# Mutating a minibinder against a Bacteroidota carrier domain

The target is a carrier domain-containing protein from Bacteroidota, and the sequence used may be a single domain of it. Its site is a mostly helical surface where hydrophobic side chains lie among acidic ones, bordered by loops.

Target sequence: MQLEEVLENVKTVIDNSIGFPAKDIELEQTLFDELGIDSIDLVDILFELEHLYGIELKISDIESQARERLGDQPYEIDGVITPEGLKVISEFMTEVNPEKFVEGLTVHQLVQLFTVHSLCKIVLYRIDEEANKT

Starting 75-residue minibinder: SRFKKDFEALVERYKERAARRIKAAEGDEKKVAEEIAFARYVLRRLYELYDNADKNPADRNTLQIFLYLFKKKQQ

Here is the predicted structure of the unmutated complex.
């Protein structure tokens, strides 16, 4: 499945949840600041995408990949992402302005950086992972 | 579990939204059925995350993100 196919569905699901016109949604828009998505909207959007694709979405998948690459080095300490963790996560989240990965960034603040593109990448990652499950 | 109070508040807020969507679909029998089925799916998935949170890090982290955003908006 390609990014453009997933993006069209993501735009439709967001529009259905919050009424933001799909035609005005762009890859680079942030979910919470620019689109104004709240927690209940996020629940709607994620589970609608789960239902649409027949997958379980794990919004923490990017952090799991970072922990795997770091091995024995800590990704975060008391909710604050380590410098090593920031380096790894910034390499995965290329859709996010690299200036946003500031020292002291918390795991909760990382989620606030998510864009429409980030959401599409999570969906594509899970679709690919399910295809390779057997 | 350690998330119980906040989780139950999140679930109640979701139920309120689901109820409004079902009401708005009133008169369209197929749409009402679809909204009910989706609401049941979402509630089942939310309780799955909650029930697994102590033993599944991915489910715990997903639940914590929902709850963090939920509490942040309430302030």
């Amino acid at each position: 499945m390609q990014l453009e196919e997933v993006l069209e569905n993501v735009k439709t699901v967001i529009d259905n949840s919050i009424g933001f016109p799909a035609k005005d949604i762009e890859l680079e828009q942030t979910l919470f600041d620019e689109l104004g998505i709240d927690s209940i909207d996020l629940v709607d959007i994620l589970f609608e995408l789960e239902h649409l694709y027949g997958i379980e979405l794990k919004i923490s998948d990017i952090e799991s990949q970072a922990r795997e690459r770091l091995g024995d080095q800590p990704y975060e300490i008391d909710g604050v992402i380590t410098p090593e963790g920031l380096k790894v996560i910034s390499e995965f989240m290329t859709e996010v302005n690299p200036e946003k990965f500031v020292e002291g960034l918390t795991v909760h603040q990382l989620v606030q950086l998510f864009t429409v593109h980030s959401l599409c990448k999570i969906v594509l990652y899970r679709i690919d992972e399910e295809a390779n499950k057997t | 579990s350690r998330f119980k109070k906040d989780f139950e508040a999140l679930v109640e807020r979701y139920k309120e939204r689901a109820a409004r969507r079902i009401k708005a679909a009133e008169g369209d029998e197929k749409k009402v059925a679809e909204e009910i089925a989706f609401a049941r799916y979402v509630l089942r998935r939310l309780y799955e995350l909650y029930d697994n949170a102590d033993k599944n890090p991915a489910d715990r982290n997903t639940l914590q993100i929902f709850l963090y955003l939920f509490k942040k908006k309430q302030q």

All structures and outcomes here are computed predictions, with no affinity measurements behind them. Each mutant is made from and compared with the working design, the best binder so far.

## The edges of the interface

The first mutant changes binder phenylalanine 38 to histidine in helix 2 and phenylalanine 70 to leucine in helix 3. Phe38 rests on target Phe47 and Glu48, while Phe70 grazes target Ser39. The ranking is essentially unchanged, and neither mutation is kept. His38 hydrogen-bonds to target Asp44 and Glu48, and Leu70 meets target Ile40, but losses such as binder Arg21's salt bridge to Asp44 may offset these gains.

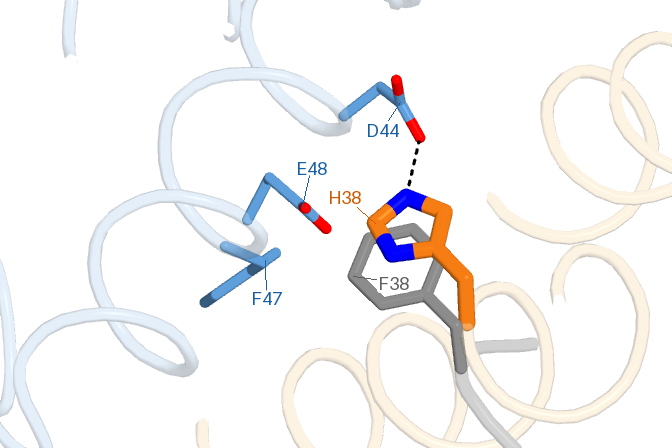
Phenylalanine 38 (gray) to histidine (orange), with target Asp44, Phe47 and Glu48 in blue. Throughout, dashed lines are the polar contacts of just the one model drawn; some don't hold up in repeat predictions, and the text doesn't count them.

Arginine 13 to lysine in helix 1 and alanine 58 to serine in helix 3 alter residues lying against target Ile40 and Lys58, respectively. The pair is predicted to be tolerated, without advantage, and is set aside. Lys13 preserves the charge and the Ile40 contact, and Ser58 makes a backbone hydrogen bond to target Ser60. Both changes are conservative, which may explain the similar ranking.

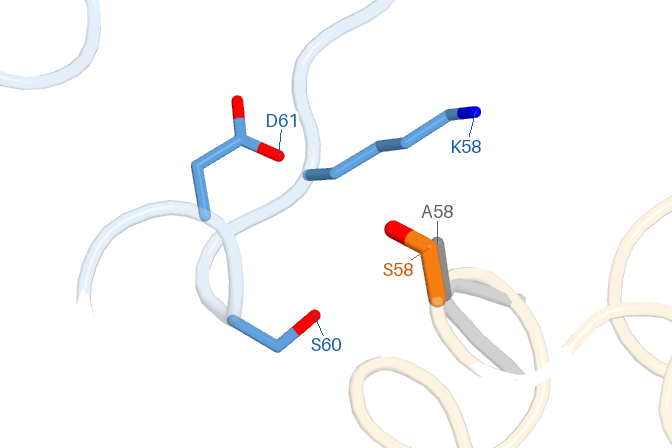
Alanine 58 to serine, beside target Lys58, Ser60 and Asp61.

## The hydrophobic patch and its acidic rim

In helix 3, phenylalanine 66 to tyrosine accompanies tyrosine 68 to phenylalanine, phenylalanine 70 to tyrosine and lysine 72 to glutamate. Phe66 covers target Leu42, Val43, Leu46 and Phe47; Tyr68 touches target His108, Phe70 grazes Ser39, and Lys72 hydrogen-bonds to target Gln112. This mutant ranks far lower. Positions 68 and 70 keep their contacts, but Tyr66 loses Leu42 and Glu72 loses the hydrogen bond. A hydroxyl on a nonpolar patch and negative charge near an acidic target could both be costly.

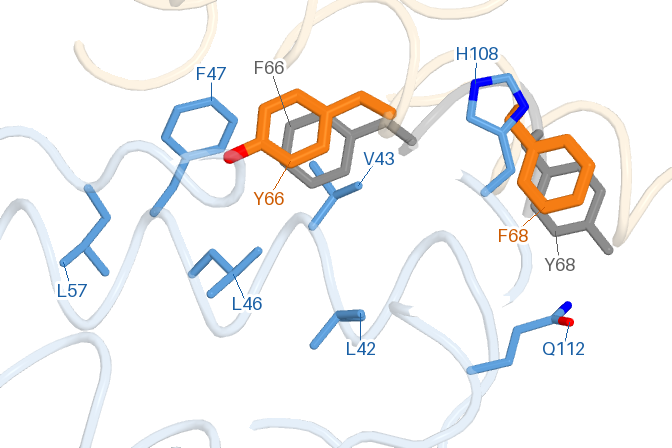
Phenylalanine 66 to tyrosine and tyrosine 68 to phenylalanine, with target Leu42, Val43, Leu46, Phe47 and His108.

Another mutant combines leucine 10 to valine, phenylalanine 38 to valine, arginine 45 to lysine and lysine 72 to aspartate. Their original target partners include Ile40, Phe47, Glu50 and Gln112, respectively. The modelled interface deteriorates sharply. Val10 keeps Ile40, and Lys45 keeps the Glu50 salt bridge but loses target Glu56. Val38 trades Phe47 for target His51, and Asp72 scarcely reaches Gln112. Shorter side chains and charge reversal may share the blame.

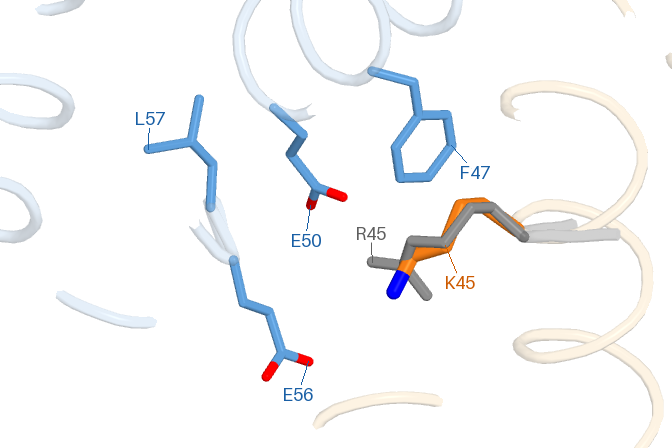
Arginine 45 to lysine, near target Phe47, Glu50 and Glu56.

Phenylalanine 38 to tryptophan and phenylalanine 66 to tryptophan enlarge rings that both touch target Phe47. The result is expected to be a weaker binder. Trp38 adds a hydrogen bond to target Asp44, but Trp66 loses target Leu42 and binder Tyr41 leaves Phe47. The extra bulk may disturb neighbouring packing.

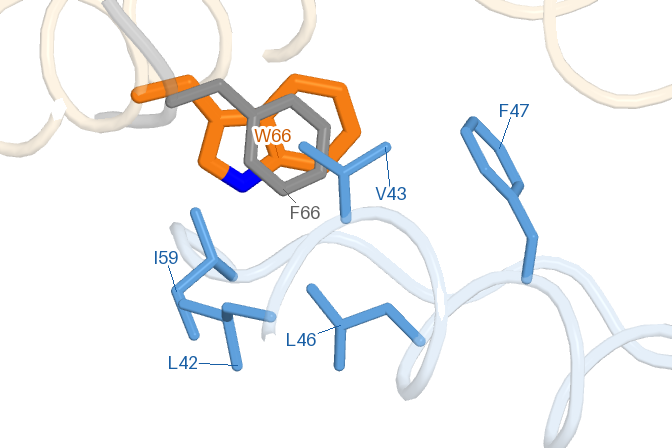
Phenylalanine 66 to tryptophan, with target Leu42, Val43, Leu46 and Phe47.

Phenylalanine 38 to glutamine replaces the ring on target Phe47 and Glu48, while alanine 58 to serine alters the contact with target Lys58. This mutant ranks higher and becomes the working design. Gln38 and binder Tyr14 hydrogen-bond to target Asp44, while Ser58 only brushes the target. A flexible amide plausibly suits this acidic rim. However, similar bonds form in the His38 and Trp38 mutants, so they cannot alone explain the gain, and neither mutation is isolated.

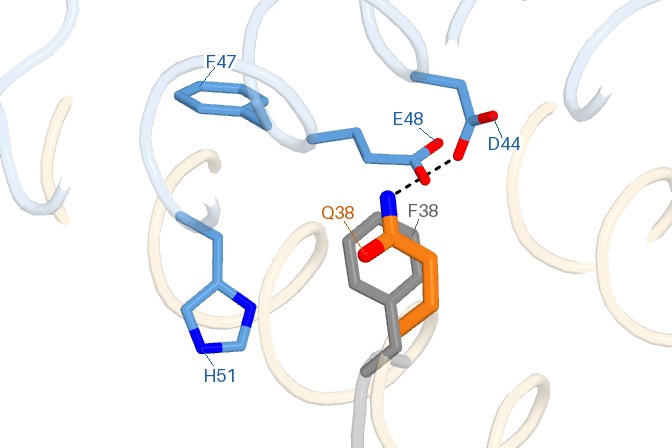
Phenylalanine 38 to glutamine, among target Asp44, Phe47, Glu48 and His51.

## Helices 2 and 3 around target Phe47 and Ile59

Isoleucine 65 to leucine is paired with phenylalanine 66 to tyrosine. Ile65 sits against target Ile59 and Val111, and Phe66 now covers target Val43, Leu46 and Phe47. The pair is predicted to be damaging. Leu65 keeps its partners and adds target His108, whereas Tyr66 exchanges Phe47 for Ile59. Altered branching or the added hydroxyl may fit this nonpolar surface less well.

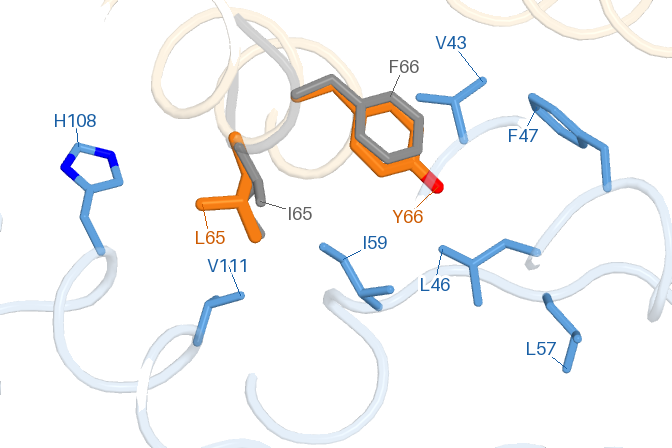
Phenylalanine 66 to tyrosine and isoleucine 65 to leucine, with target Phe47, Ile59, His108 and Val111.

Tyrosine 41 to histidine comes with phenylalanine 66 to tryptophan. Both original rings touch target Phe47, and Tyr41 also contacts target His51 and hydrogen-bonds to Glu50. A much weaker binder is expected. His41 bonds to the Phe47 backbone but loses Glu50, and Trp66 trades Phe47 for target Leu42. Histidine may be too short to span the rim, and tryptophan too large to seat as phenylalanine does.

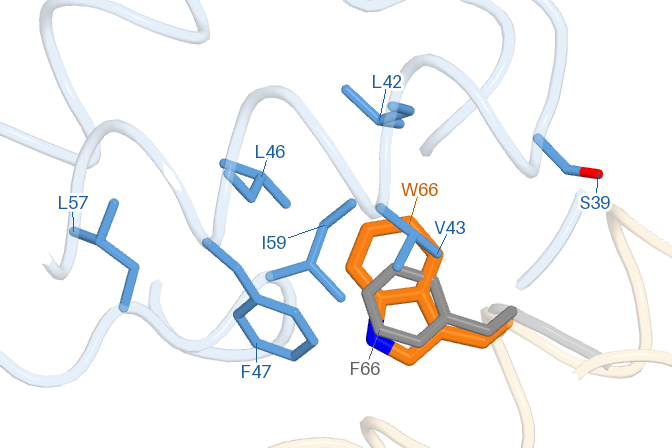
Phenylalanine 66 to tryptophan, near target Leu42, Val43, Leu46 and Phe47.

The next mutant carries tyrosine 14 to asparagine, glutamine 38 to histidine, threonine 62 to arginine and phenylalanine 66 to isoleucine. Tyr14 and Gln38 bond to target Asp44, Thr62 touches target Ile59, and Phe66 covers the hydrophobic patch. It ranks far lower. Asn14 loses Asp44, which His38 retains. Arg62 forms a salt bridge with target Glu50 as binder Tyr41 releases it, and Ile66 reaches only target Val43. Thinner packing on the patch is a likely contributor.

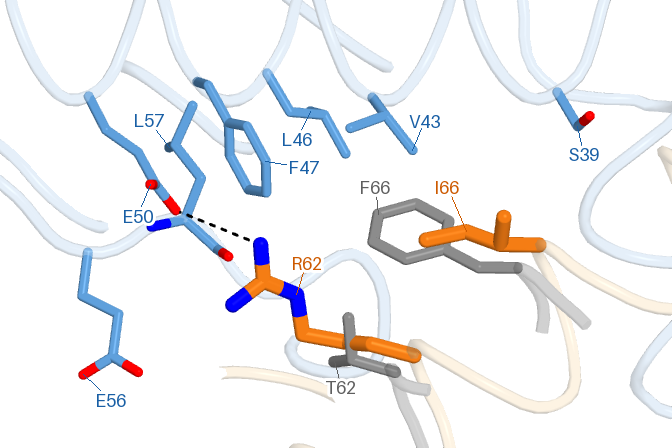
Phenylalanine 66 to isoleucine and threonine 62 to arginine, with target Val43, Leu46, Phe47 and Glu50.

Tyrosine 14 to methionine and arginine 45 to tryptophan replace polar partners of target Asp44 and Glu50, respectively. The modelled interface deteriorates greatly. Met14 retains only target Ile40, Trp45 lies on target Val43, and the binder shifts position. Arg45's salt bridge and contact with target Phe47 may help locate helix 2.

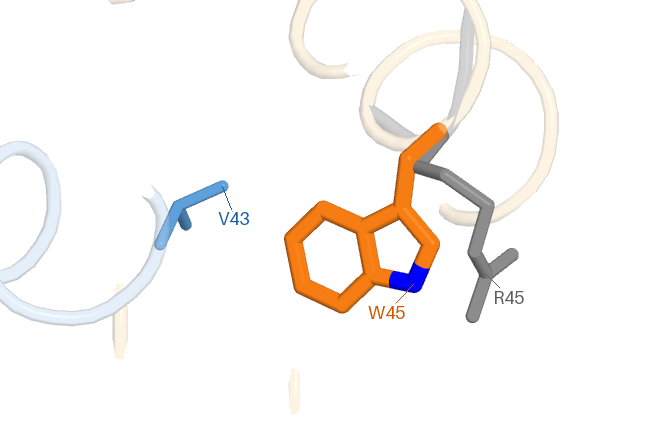
Arginine 45 to tryptophan near target Val43, with the old binder overlaid on the new pose.

Leucine 49 to isoleucine, threonine 62 to tryptophan, isoleucine 65 to methionine and phenylalanine 70 to tryptophan come together. Leu49 touches target Phe47, Thr62 and Ile65 share target Ile59, and Phe70 now meets target Ile40. The combination is predicted to be highly damaging. Trp62 packs along the target loop and bonds to its Leu57 backbone, Met65 adds target His108, and Trp70 keeps Ile40. Yet Ile49 nearly leaves Phe47 and binder Tyr14 loses target Asp44, suggesting that the added bulk compromises the fit elsewhere.

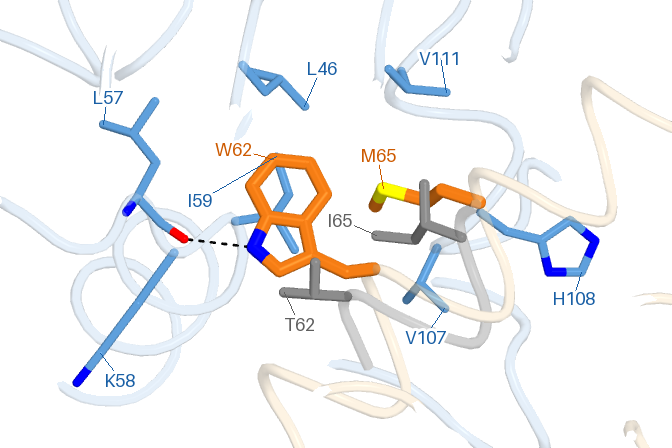
Threonine 62 to tryptophan and isoleucine 65 to methionine, with target Leu57, Lys58, Ile59 and Val111.

Tyrosine 41 to serine, arginine 45 to glutamate and phenylalanine 66 to glutamate alter residues surrounding target Phe47, while lysine 72 to histidine alters the partner of target Gln112. The mutant ranks far lower. It cannot be placed reliably on the target, so its contacts are unknown. Loss of aromatic packing and repulsion from the acidic surface are plausible causes.

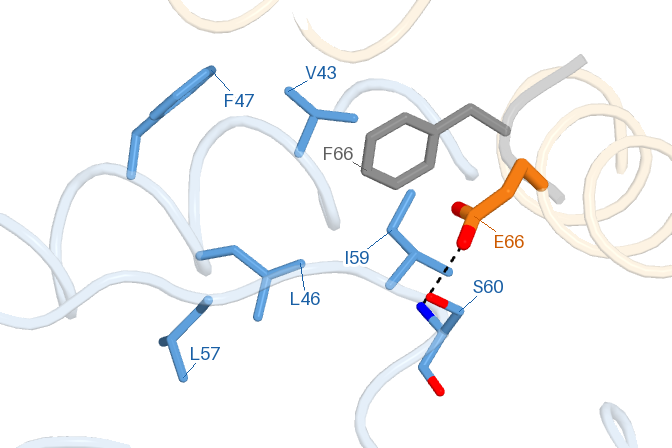
The site of phenylalanine 66 to glutamate, with target Val43, Leu46 and Phe47.

Binder leucine 46 to isoleucine reshapes a side chain on target Val43 and Phe47, and isoleucine 65 to alanine shortens one on target Ile59 and Val111. Predicted binding is much weaker. Ile46 keeps its partners, but Ala65 hardly reaches the target. A gap at position 65 is a likely cost, although isoleucine's branching near the backbone could also strain helix 2.

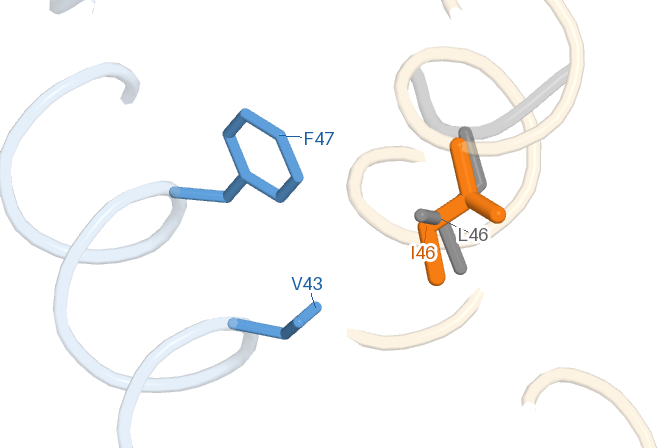
Binder leucine 46 to isoleucine, against target Val43 and Phe47.

Arginine 45 to asparagine and leucine 46 to isoleucine, both on target Phe47, join glutamine 64 to methionine and lysine 72 to arginine. Gln64 skims target His108, and Lys72 bonds to target Gln112. The modelled interface deteriorates severely. Asn45 lacks the salt bridge to target Glu50, binder Ile46 and Phe66 lose Phe47, and Met64 finds no lasting partner. Arg72 keeps Gln112 and pairs with target Asp33, apparently too little to offset the central losses.

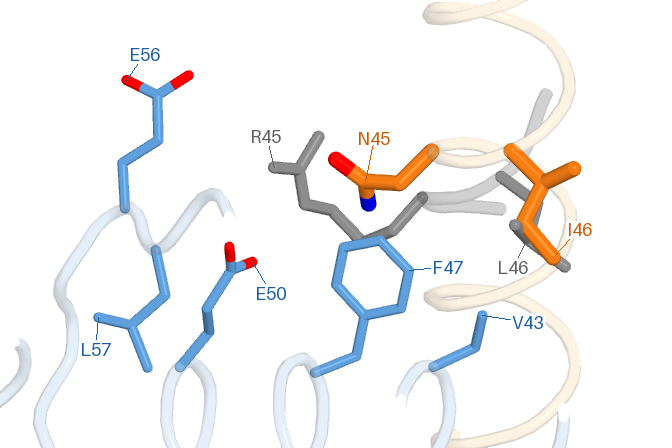
Arginine 45 to asparagine and leucine 46 to isoleucine, with target Val43, Phe47 and Glu50.

## The helix 1 flank, helix 2 and the tip of helix 3

A further mutant combines tyrosine 14 to asparagine, arginine 21 to lysine, valine 42 to alanine and lysine 73 to serine. Tyr14 contacts target Ile40 and Asp44, Arg21 bonds to the target backbone at Asn16 and Ser17, Val42 touches target Phe47, and Lys73 has no stable partner. The set is predicted to be advantageous and is carried forward.

Asn14 only grazes Phe47, Lys21 keeps the Asn16 bond, and Ala42 still touches Phe47. Ser73 meets Ile40 and makes a backbone hydrogen bond to target Ser39. Binder Arg13 and Arg17 gain salt bridges to target Asp44 and Glu48, respectively, while Gln38 moves its bond from Asp44 to target His51. Smaller side chains may permit this rearrangement, though no single mutation can be credited.

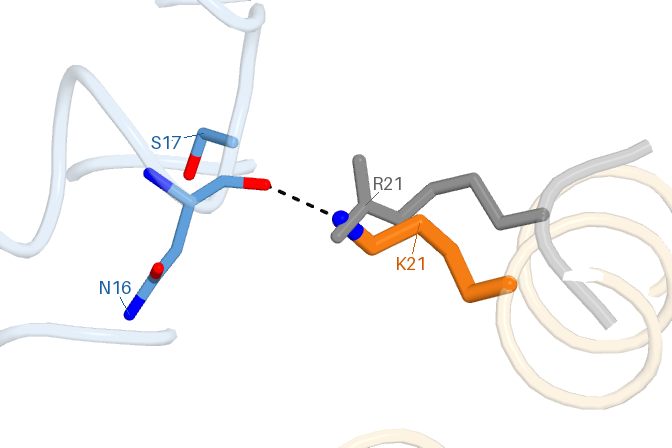
Arginine 21 to lysine, beside target Asn16 and Ser17.

Binder leucine 46 to methionine is paired with lysine 72 to arginine. Leu46 rests on target Phe47, and Lys72 lies along target Ser39 and Gln112. This mutant ranks far lower. Met46 retains Phe47, Arg72 loses Ser39, and binder Leu69 loses target Leu42. These modest changes do not readily explain so large a drop.

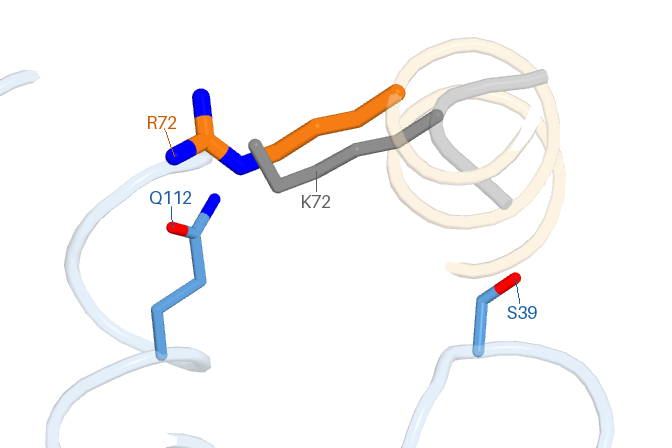
Lysine 72 to arginine, with target Ser39 and Gln112.

## The whole interface

The best design ranks far higher than the start and has a confidently predicted interface. Its new residues are Asn14, Lys21, Gln38, Ala42, Ser58 and Ser73.

Final sequence: SRFKKDFEALVERNKERAARKIKAAEGDEKKVAEEIAQARYALRRLYELYDNADKNPSDRNTLQIFLYLFKKSQQ

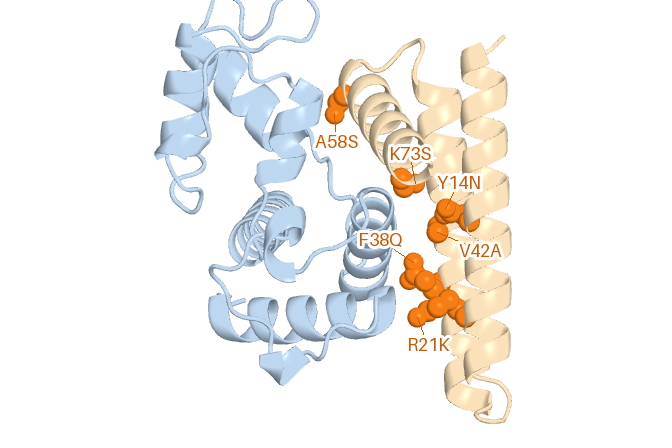
The final complex, with the target pale blue, the binder pale orange and side chains that differ from the start as orange spheres.

The predictions favor a closely fitted hydrophobic centre: binder Phe66 on target Val43, Leu46 and Phe47, binder Leu46 on Phe47, Ile65 on target Ile59 and Val111, and Leu69 on target Phe32 and Leu42. Beside it, they favor binder Tyr41 and Arg45, long enough to cover Phe47 while bonding to target Glu50, and Lys72 against target Gln112. Every mutant altering binder position 41, 45, 46, 65, 66 or 72 ranks lower, although none changes alone.

Around the rim, the predictions favor arginines at binder positions 13 and 17 facing target acids, glutamine at 38, lysine at 21, and compact residues at 14, 42, 58 and 73, taken in combination. They disfavor designs that add acidic side chains to the binding face, put bulky residues at 62, or change the size, branching or polarity of binder residues 46, 65 and 66, even when new contacts appear.